# Reading a minibinder interface on Herpetosiphon glutaredoxin

The starting design is a helical, 93-residue minibinder that rests its first two helices against a glutaredoxin from Herpetosiphon. Nobody has measured its binding: every structure and outcome here is a computer prediction.

Target: MDWQLYMRPGCHLCDEAEQWLEALAHEFQAQLVCINILDDITVYERYKYKIPVLQIAAQSWYYPFNETTIRNALNSIPNPNQGV

Starting design: SLRDILGEVLRAFRRRAAKVSREEKRQVAKQYVDIAMDIVEMELPLSERLRRELEDLAADALRKVSEAEPEEFDEIMVNYMKKLLEFGRRVSQ

Predicted complex (target, then binder):
């Protein structure tokens, strides 16, 4: 299952989140997919002031979040790689 | 850097413009003029006077996009990005 990170170039918080999310996604046997909001106007307008935004299945996390927050949420789900 | 970020905006404009009809390219160009302005505003500490200058640069680019044919939009966007970079250097002084 793909984890989606909404981001843009030059977003320092996005760069930081991507780094630890890549490792965490691999630990959970998922692939992190970065979505550059500059590539889609509708996505840009929705997220331009909110990035980084992480989406896994039907759940979204808006900054602030960190590895502990996401790990705890994933461990609370019976099958974290299943869609909701 | 601002140069790298604006380069990514220009490349994103080019990718999006290539995917739409000729008639849709004008709206796409206008949207990316606004995106570039937003990014400069987010990246630089602007006084109210400097914000108005930035808005004037964007307004000039929007006017040129409105008056031109789609085949000219890439040149207009490149020139606009150059003006934004020069503006950014002045703000940093």
């Amino acid at each position: 299952m793909d984890w989606q990170l909404y981001m843009r170039p030059g977003c320092h918080l996005c760069d930081e989140a991507e780094q630890w999310l890549e490792a965490l996604a691999h630990e959970f046997q998922a692939q992190l997919v970065c979505i550059n909001i500059l590539d889609d106007i509708t996505v840009y307008e929705r997220y331009k002031y909110k990035i980084p935004v992480l989406q896994i299945a039907a759940q979204s996390w808006y900054y602030p979040f960190n590895e502990t927050t996401i790990r705890n949420a994933l461990n609370s789900i019976p099958n974290p790689n299943q869609g909701v | 850097s601002l140069r790298d970020i604006l380069g990514e905006v220009l490349r994103a404009f080019r990718r999006r413009a290539a995917k739409v009809s000729r008639e849709e390219k004008r709206q796409v160009a206008k949207q990316y003029v606004d995106i570039a302005m937003d990014i400069v505003e987010m990246e630089l500490p602007l006084s109210e006077r400097l914000r108005r200058e930035l808005e004037d640069l964007a307004a000039d680019a929007l006017r040129k996009v409105s008056e031109a044919e789609p085949e000219e939009f890439d040149e207009i966007m490149v020139n606009y990005m150059k003006k934004l970079l020069e503006f950014g250097r002045r703000v940093s002084q």

On binder helix 1, Ile5, Glu8, Val9 and Ala12 lie against the target's Gly10, Pro9 and Leu38, while Arg15 forms a salt bridge with target Asp39. On helix 2, Gln31 and Tyr32 meet target Ile41, Ile35 meets Tyr44, and Met42 meets Tyr49. Tyr32 also hydrogen-bonds to the backbone of target Leu38. Binder Asp38 bonds with target Tyr44 and Lys48, and binder Glu43 pairs with target Arg8.

Each candidate makes substitutions in the current lead, initially the starting design, and is compared with it.

## Ile5Pro + Arg15Lys + Met42Glu

Would this candidate outcompete the current lead for the target?

Result: No, it is predicted to lose. Pro5 only grazes the target and may disturb helix 1. Lys15 keeps the bridge to target Asp39, while Glu42 trades packing on target Tyr49 for a bridge to Arg8. The lost packing may outweigh the added charge pairing.

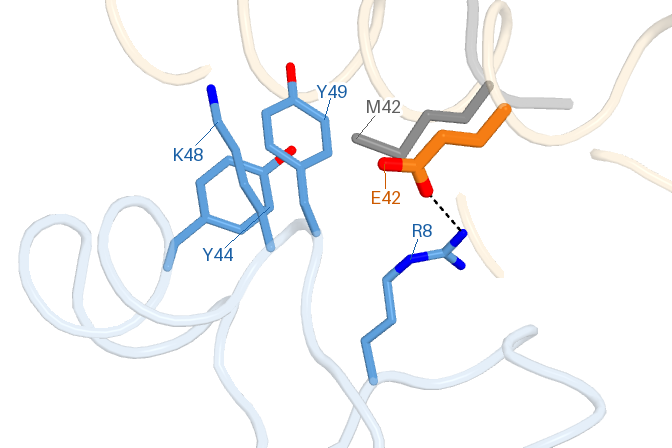
Met42Glu near target Arg8, Tyr44, Lys48 and Tyr49, with the old side chain gray, the new one orange and target residues blue. In every panel, a dashed line is a polar contact in that particular model; the text goes by what most predictions agree on, which may be fewer bonds.

## Gln27Arg + Asp56Arg

How would binding shift with these two arginines?

Result: It would probably not shift. Neither position, on helices 2 and 3 respectively, holds a steady target contact before or after. The lead stays.

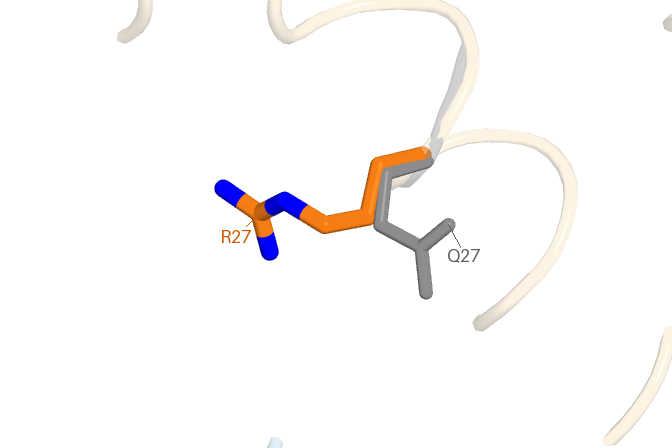
Gln27Arg, with no target residue near enough to draw.

## Ile5Val + Ala12Val

In which direction does binding move?

Result: Downward, by prediction. Val5 moves from target Gly10 to Pro9, Val12 stays on Leu38, and binder Glu8 gains a hydrogen bond to target Asn36. The contacts do not explain the decline, though β-branched valine generally suits helices poorly.

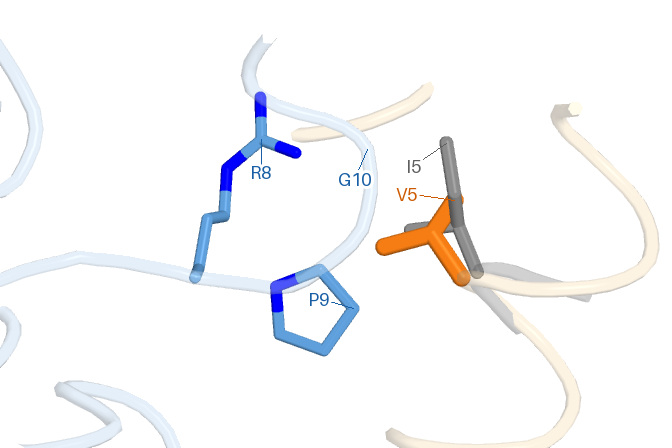
Ile5Val beside target Arg8, Pro9 and Gly10.

## Arg15Tyr + Ile35Leu

Does this pair tend to improve or spoil binding?

Result: It is predicted to improve it, and becomes the current lead. Leu35 reaches target Leu38 and Ile41 as well as Tyr44. Tyr15 only brushes target Asp39, but binder Arg11 takes over the salt bridge and Arg16 packs there too. Binder Ile39 gains contact with target Arg8, while Val9 leaves Leu38.

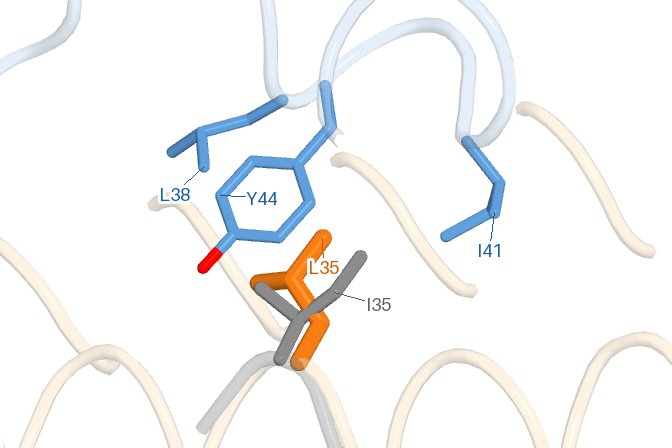
Ile35Leu among target Leu38, Ile41 and Tyr44.

## Leu35Ile + Asp56Arg

Does this candidate bind less well than the current lead?

Result: No, it is expected to bind about as well, so the lead stays. Ile35 touches only target Tyr44, binder Val9 returns to target Leu38, and Arg56 stays off the interface. Leucine's wider reach seems dispensable, suggesting that Arg15Tyr drove the previous gain.

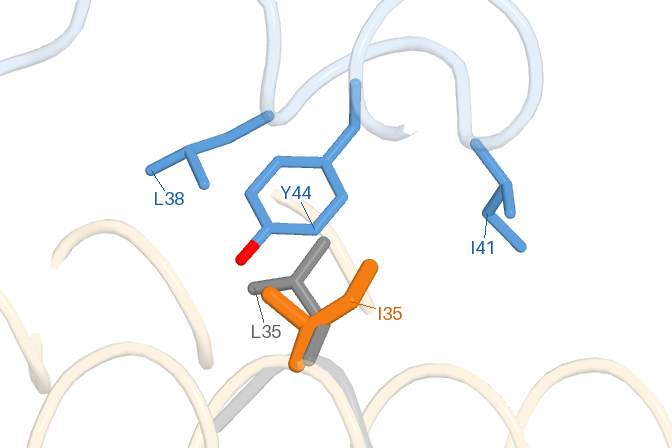
Leu35Ile among target Leu38, Ile41 and Tyr44.

## Gln31Ala + Asp34Asn + Leu35Ile

Do these substitutions leave binding intact?

Result: Yes, and predicted binding improves, so all three carry forward. Ala31 still meets target Ile41, Asn34 makes no steady contact, and Ile35 narrows its contacts to Tyr44. Since Leu35Ile looked neutral before, the benefit plausibly comes from a small nonpolar residue beside Ile41, one less negative charge, or both.

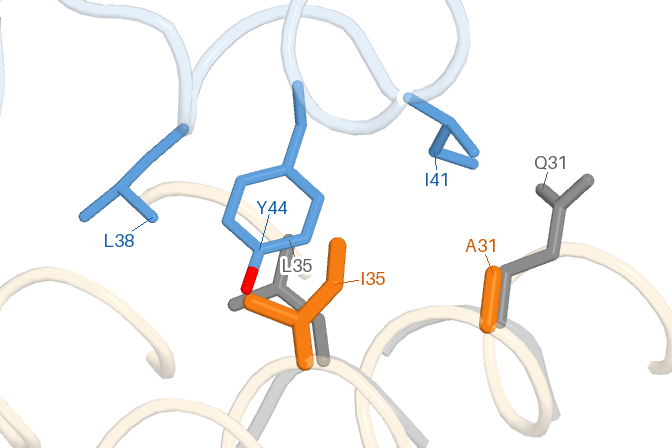
Leu35Ile and Gln31Ala near target Leu38, Ile41 and Tyr44.

## Glu8Asn + Arg11Gln + Ala31Pro

Would this candidate beat the current lead?

Result: No, it is predicted to lose badly. Asn8 and Pro31 keep their contacts with target Pro9 and Ile41, but neutral Gln11 drops the bridge to Asp39. Proline may also strain helix 2.

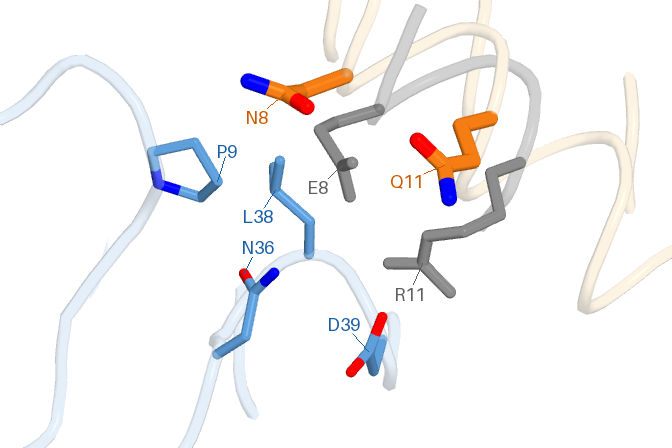
Glu8Asn and Arg11Gln near target Pro9, Asn36, Leu38 and Asp39.

## Ala12His + Arg16His

How would binding respond to two histidines?

Result: It would likely weaken greatly. Both hydrogen-bond to target Asp39, His16 through that residue's backbone, yet binder Arg11 loses its bridge there. The rings may crowd out a more valuable partner.

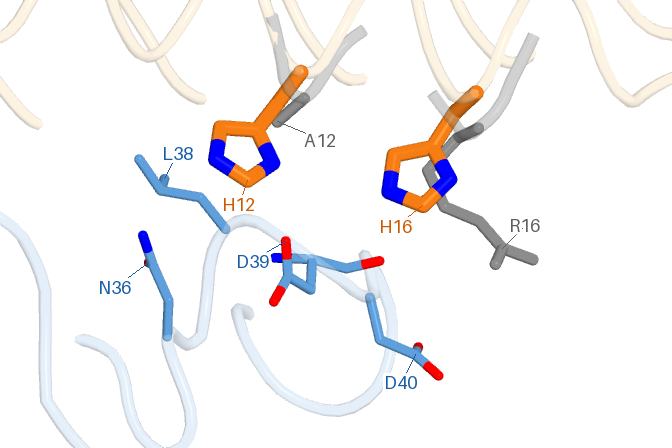
Ala12His and Arg16His near target Asn36, Leu38, Asp39 and Asp40.

## Glu8Arg + Arg11Leu + Ala31Lys

Which way does binding change?

Result: Sharply downward in the prediction, with no reliable placement on the target. Leu11 cannot form a salt bridge with target Asp39, and Lys31 puts a long, charged chain where alanine met Ile41. Individual effects cannot be separated.

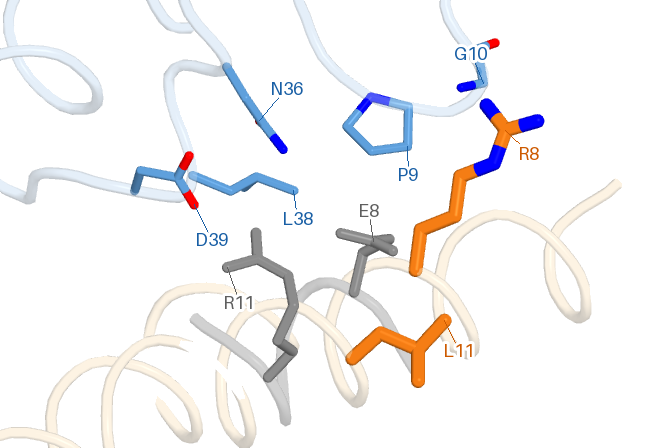
Glu8Arg and Arg11Leu near target Pro9, Gly10, Asn36, Leu38 and Asp39.

## Ala12Asp + Tyr15Phe + Glu43Ile

Do these substitutions help or harm binding?

Result: They are expected to harm it severely, and the binding arrangement becomes uncertain. Asp12 would bring negative charge against the target's nonpolar Leu38 and near Asp39. Phe15 lacks tyrosine's hydroxyl, and Ile43 cannot pair with target Arg8.

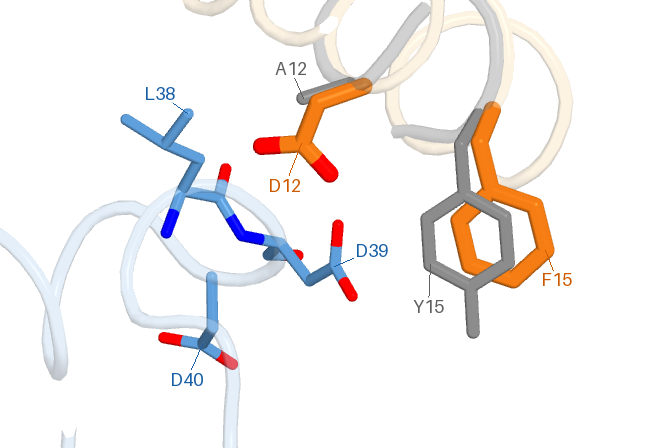
Ala12Asp and Tyr15Phe, overlaid on the earlier design's pose, near target Leu38, Asp39 and Asp40.

## Arg11Leu + Glu43Thr

Is this candidate a weaker binder than the current lead?

Result: Yes, it is predicted to be much weaker. The bridges to target Asp39 and Arg8 both vanish, and binder Arg16 also leaves Asp39. At least one of these charge pairs appears important.

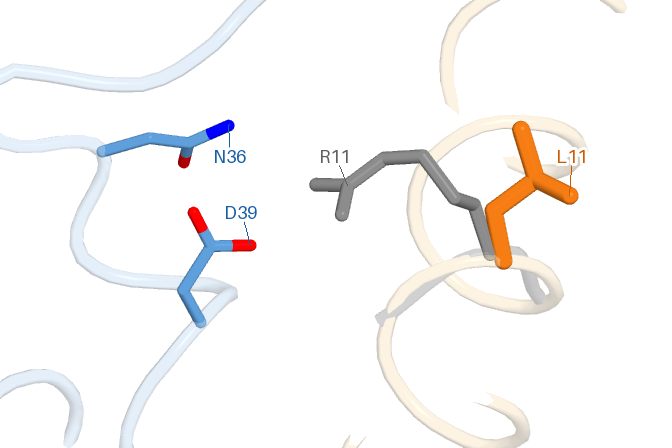
Arg11Leu near target Asn36 and Asp39.

## Glu8Asn + Arg11Thr + Tyr32Phe

Does binding survive this combination?

Result: No, predicted binding is badly impaired, and no convincing complex emerges. Asn8 shortens the side chain facing target Pro9, Thr11 removes the charge facing Asp39, and Phe32 lacks the hydroxyl that bonded to the Leu38 backbone.

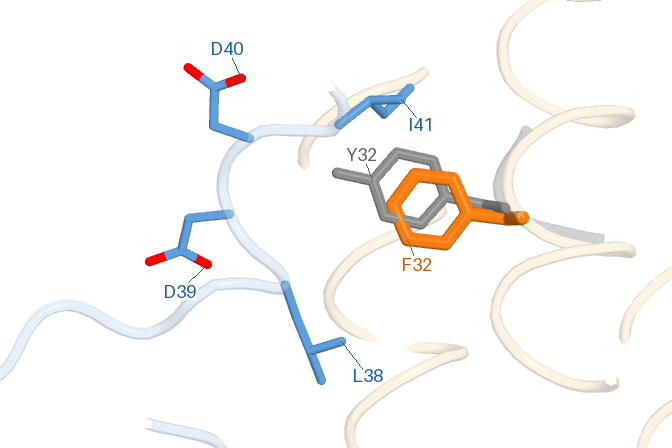
Tyr32Phe near target Leu38, Asp39, Asp40 and Ile41.

## Ile5Leu + Gln27Arg + Leu62Lys

Would this candidate outcompete the current lead?

Result: Yes, plausibly it would, and it takes the lead. Leu5 moves from target Gly10 to Pro9, Arg27 skims Ile41, and Lys62 on helix 3 makes no steady contact. Binder Arg16 now bridges to target Asp40 and bonds to the Asp39 backbone. Binder Val28 gains target Ile41, while Val9 leaves Leu38. This resettling may explain the gain, but no single substitution can be credited.

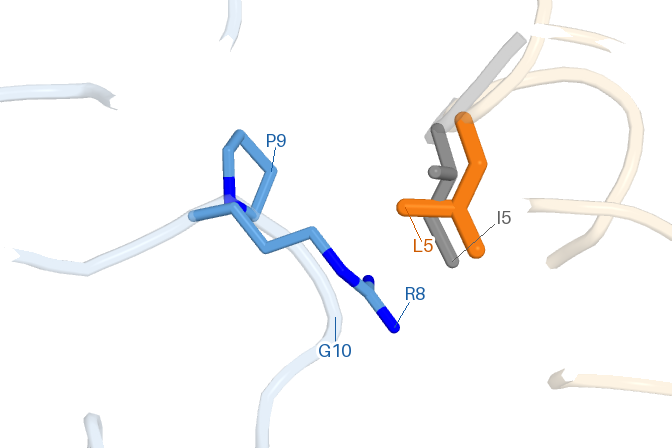
Ile5Leu beside target Arg8, Pro9 and Gly10.

## Ala31Asn + Asp38Leu + Glu43Leu

What would these substitutions do to binding?

Result: It would likely weaken drastically, leaving no dependable bound pose. The leucines remove the carboxylates that engaged target Tyr44, Lys48 and Arg8, and Asn31 sets a polar group against target Ile41.

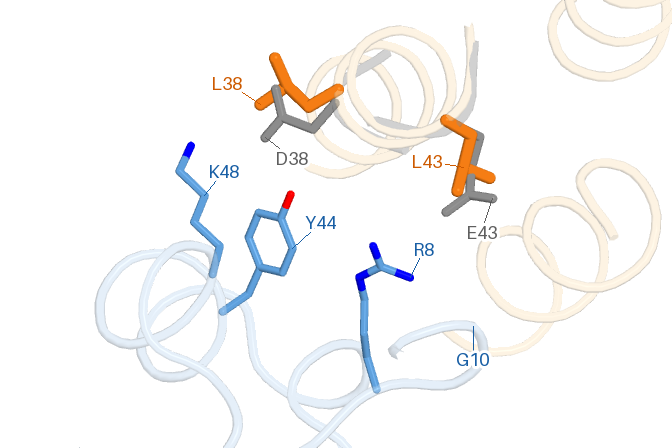
Asp38Leu and Glu43Leu, overlaid on the earlier design's pose, near target Arg8, Gly10, Tyr44 and Lys48.

## Arg11Glu + Met42Tyr

Does binding move up, down or neither?

Result: Down, as modelled. Glu11 loses the bridge to target Asp39 and may repel it, and binder Tyr15 loses its packing there. Tyr42 lies against target Arg8 instead of Tyr49.

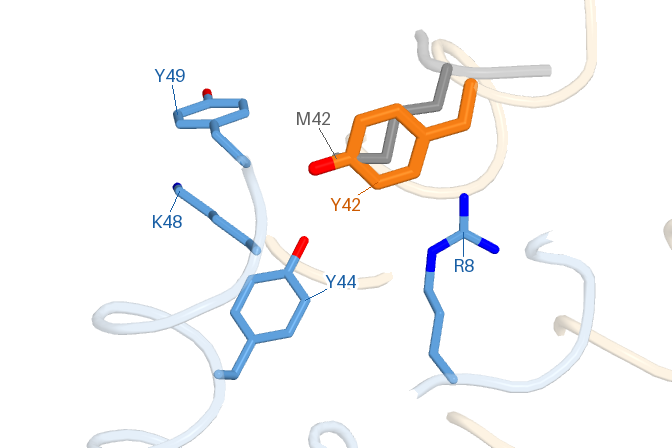
Met42Tyr near target Arg8, Tyr44, Lys48 and Tyr49.

## Leu5Phe + Tyr15Val + Ala31Leu

Does this trio tend to improve or spoil binding?

Result: It is predicted to spoil it markedly, and the binder's position becomes unclear. Phe5 and Leu31 add bulk facing target Pro9 and Ile41, possibly too much, while Val15 removes the ring that lay on Asp39.

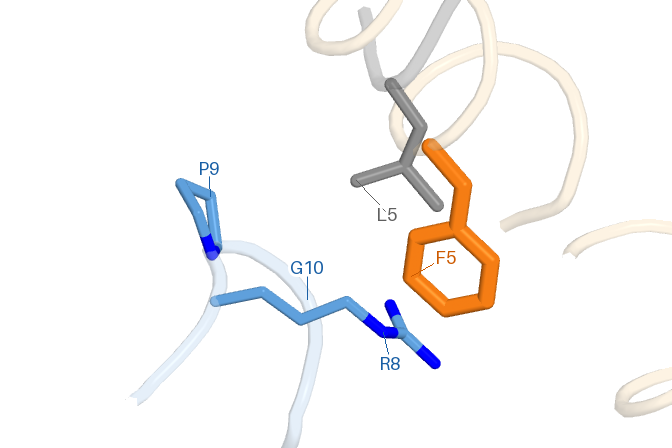
Leu5Phe beside target Arg8, Pro9 and Gly10.

## The final design

The best design carries Ile5Leu + Arg15Tyr + Gln27Arg + Gln31Ala + Asp34Asn + Leu62Lys. Its interface is confidently modelled, and it is predicted to bind far better than the start.

Final design: SLRDLLGEVLRAFRYRAAKVSREEKRRVAKAYVNIAMDIVEMELPLSERLRRELEDLAADAKRKVSEAEPEEFDEIMVNYMKKLLEFGRRVSQ

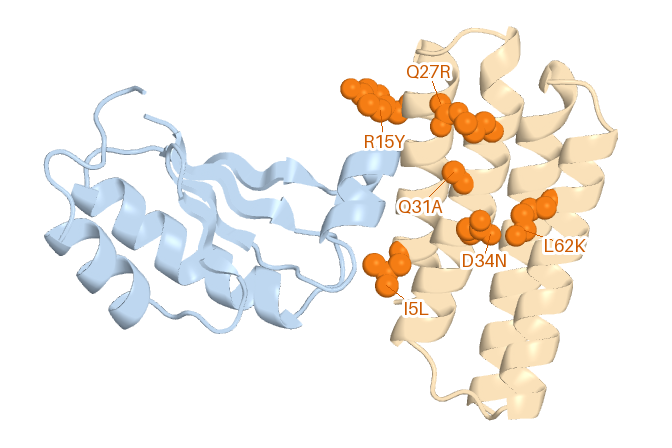
The final complex, with the target pale blue, the binder pale orange and side chains differing from the start as orange spheres.

## What this target wants

Because substitutions came in groups, these preferences are inferences. The predictions favor a nonpolar core bordered by matched charges. The target's Asp39 and Asp40 suit binder Arg11 and Arg16, with Tyr15 alongside. Its Arg8 and Lys48 suit binder Glu43 and Asp38. Every candidate that replaces Arg11 or Glu43 fares worse.

Between these charges, the predictions favor small residues at binder positions 12 and 31, with alanine against target Leu38 and Ile41. They also favor keeping Leu5 on target Pro9, Tyr32 on the Leu38 backbone, isoleucine or leucine at 35 on Tyr44, and Met42 on Tyr49.

They disfavor proline in the binding helices, larger side chains in place of those two alanines, and trading the established salt bridges for nonpolar groups or new hydrogen bonds.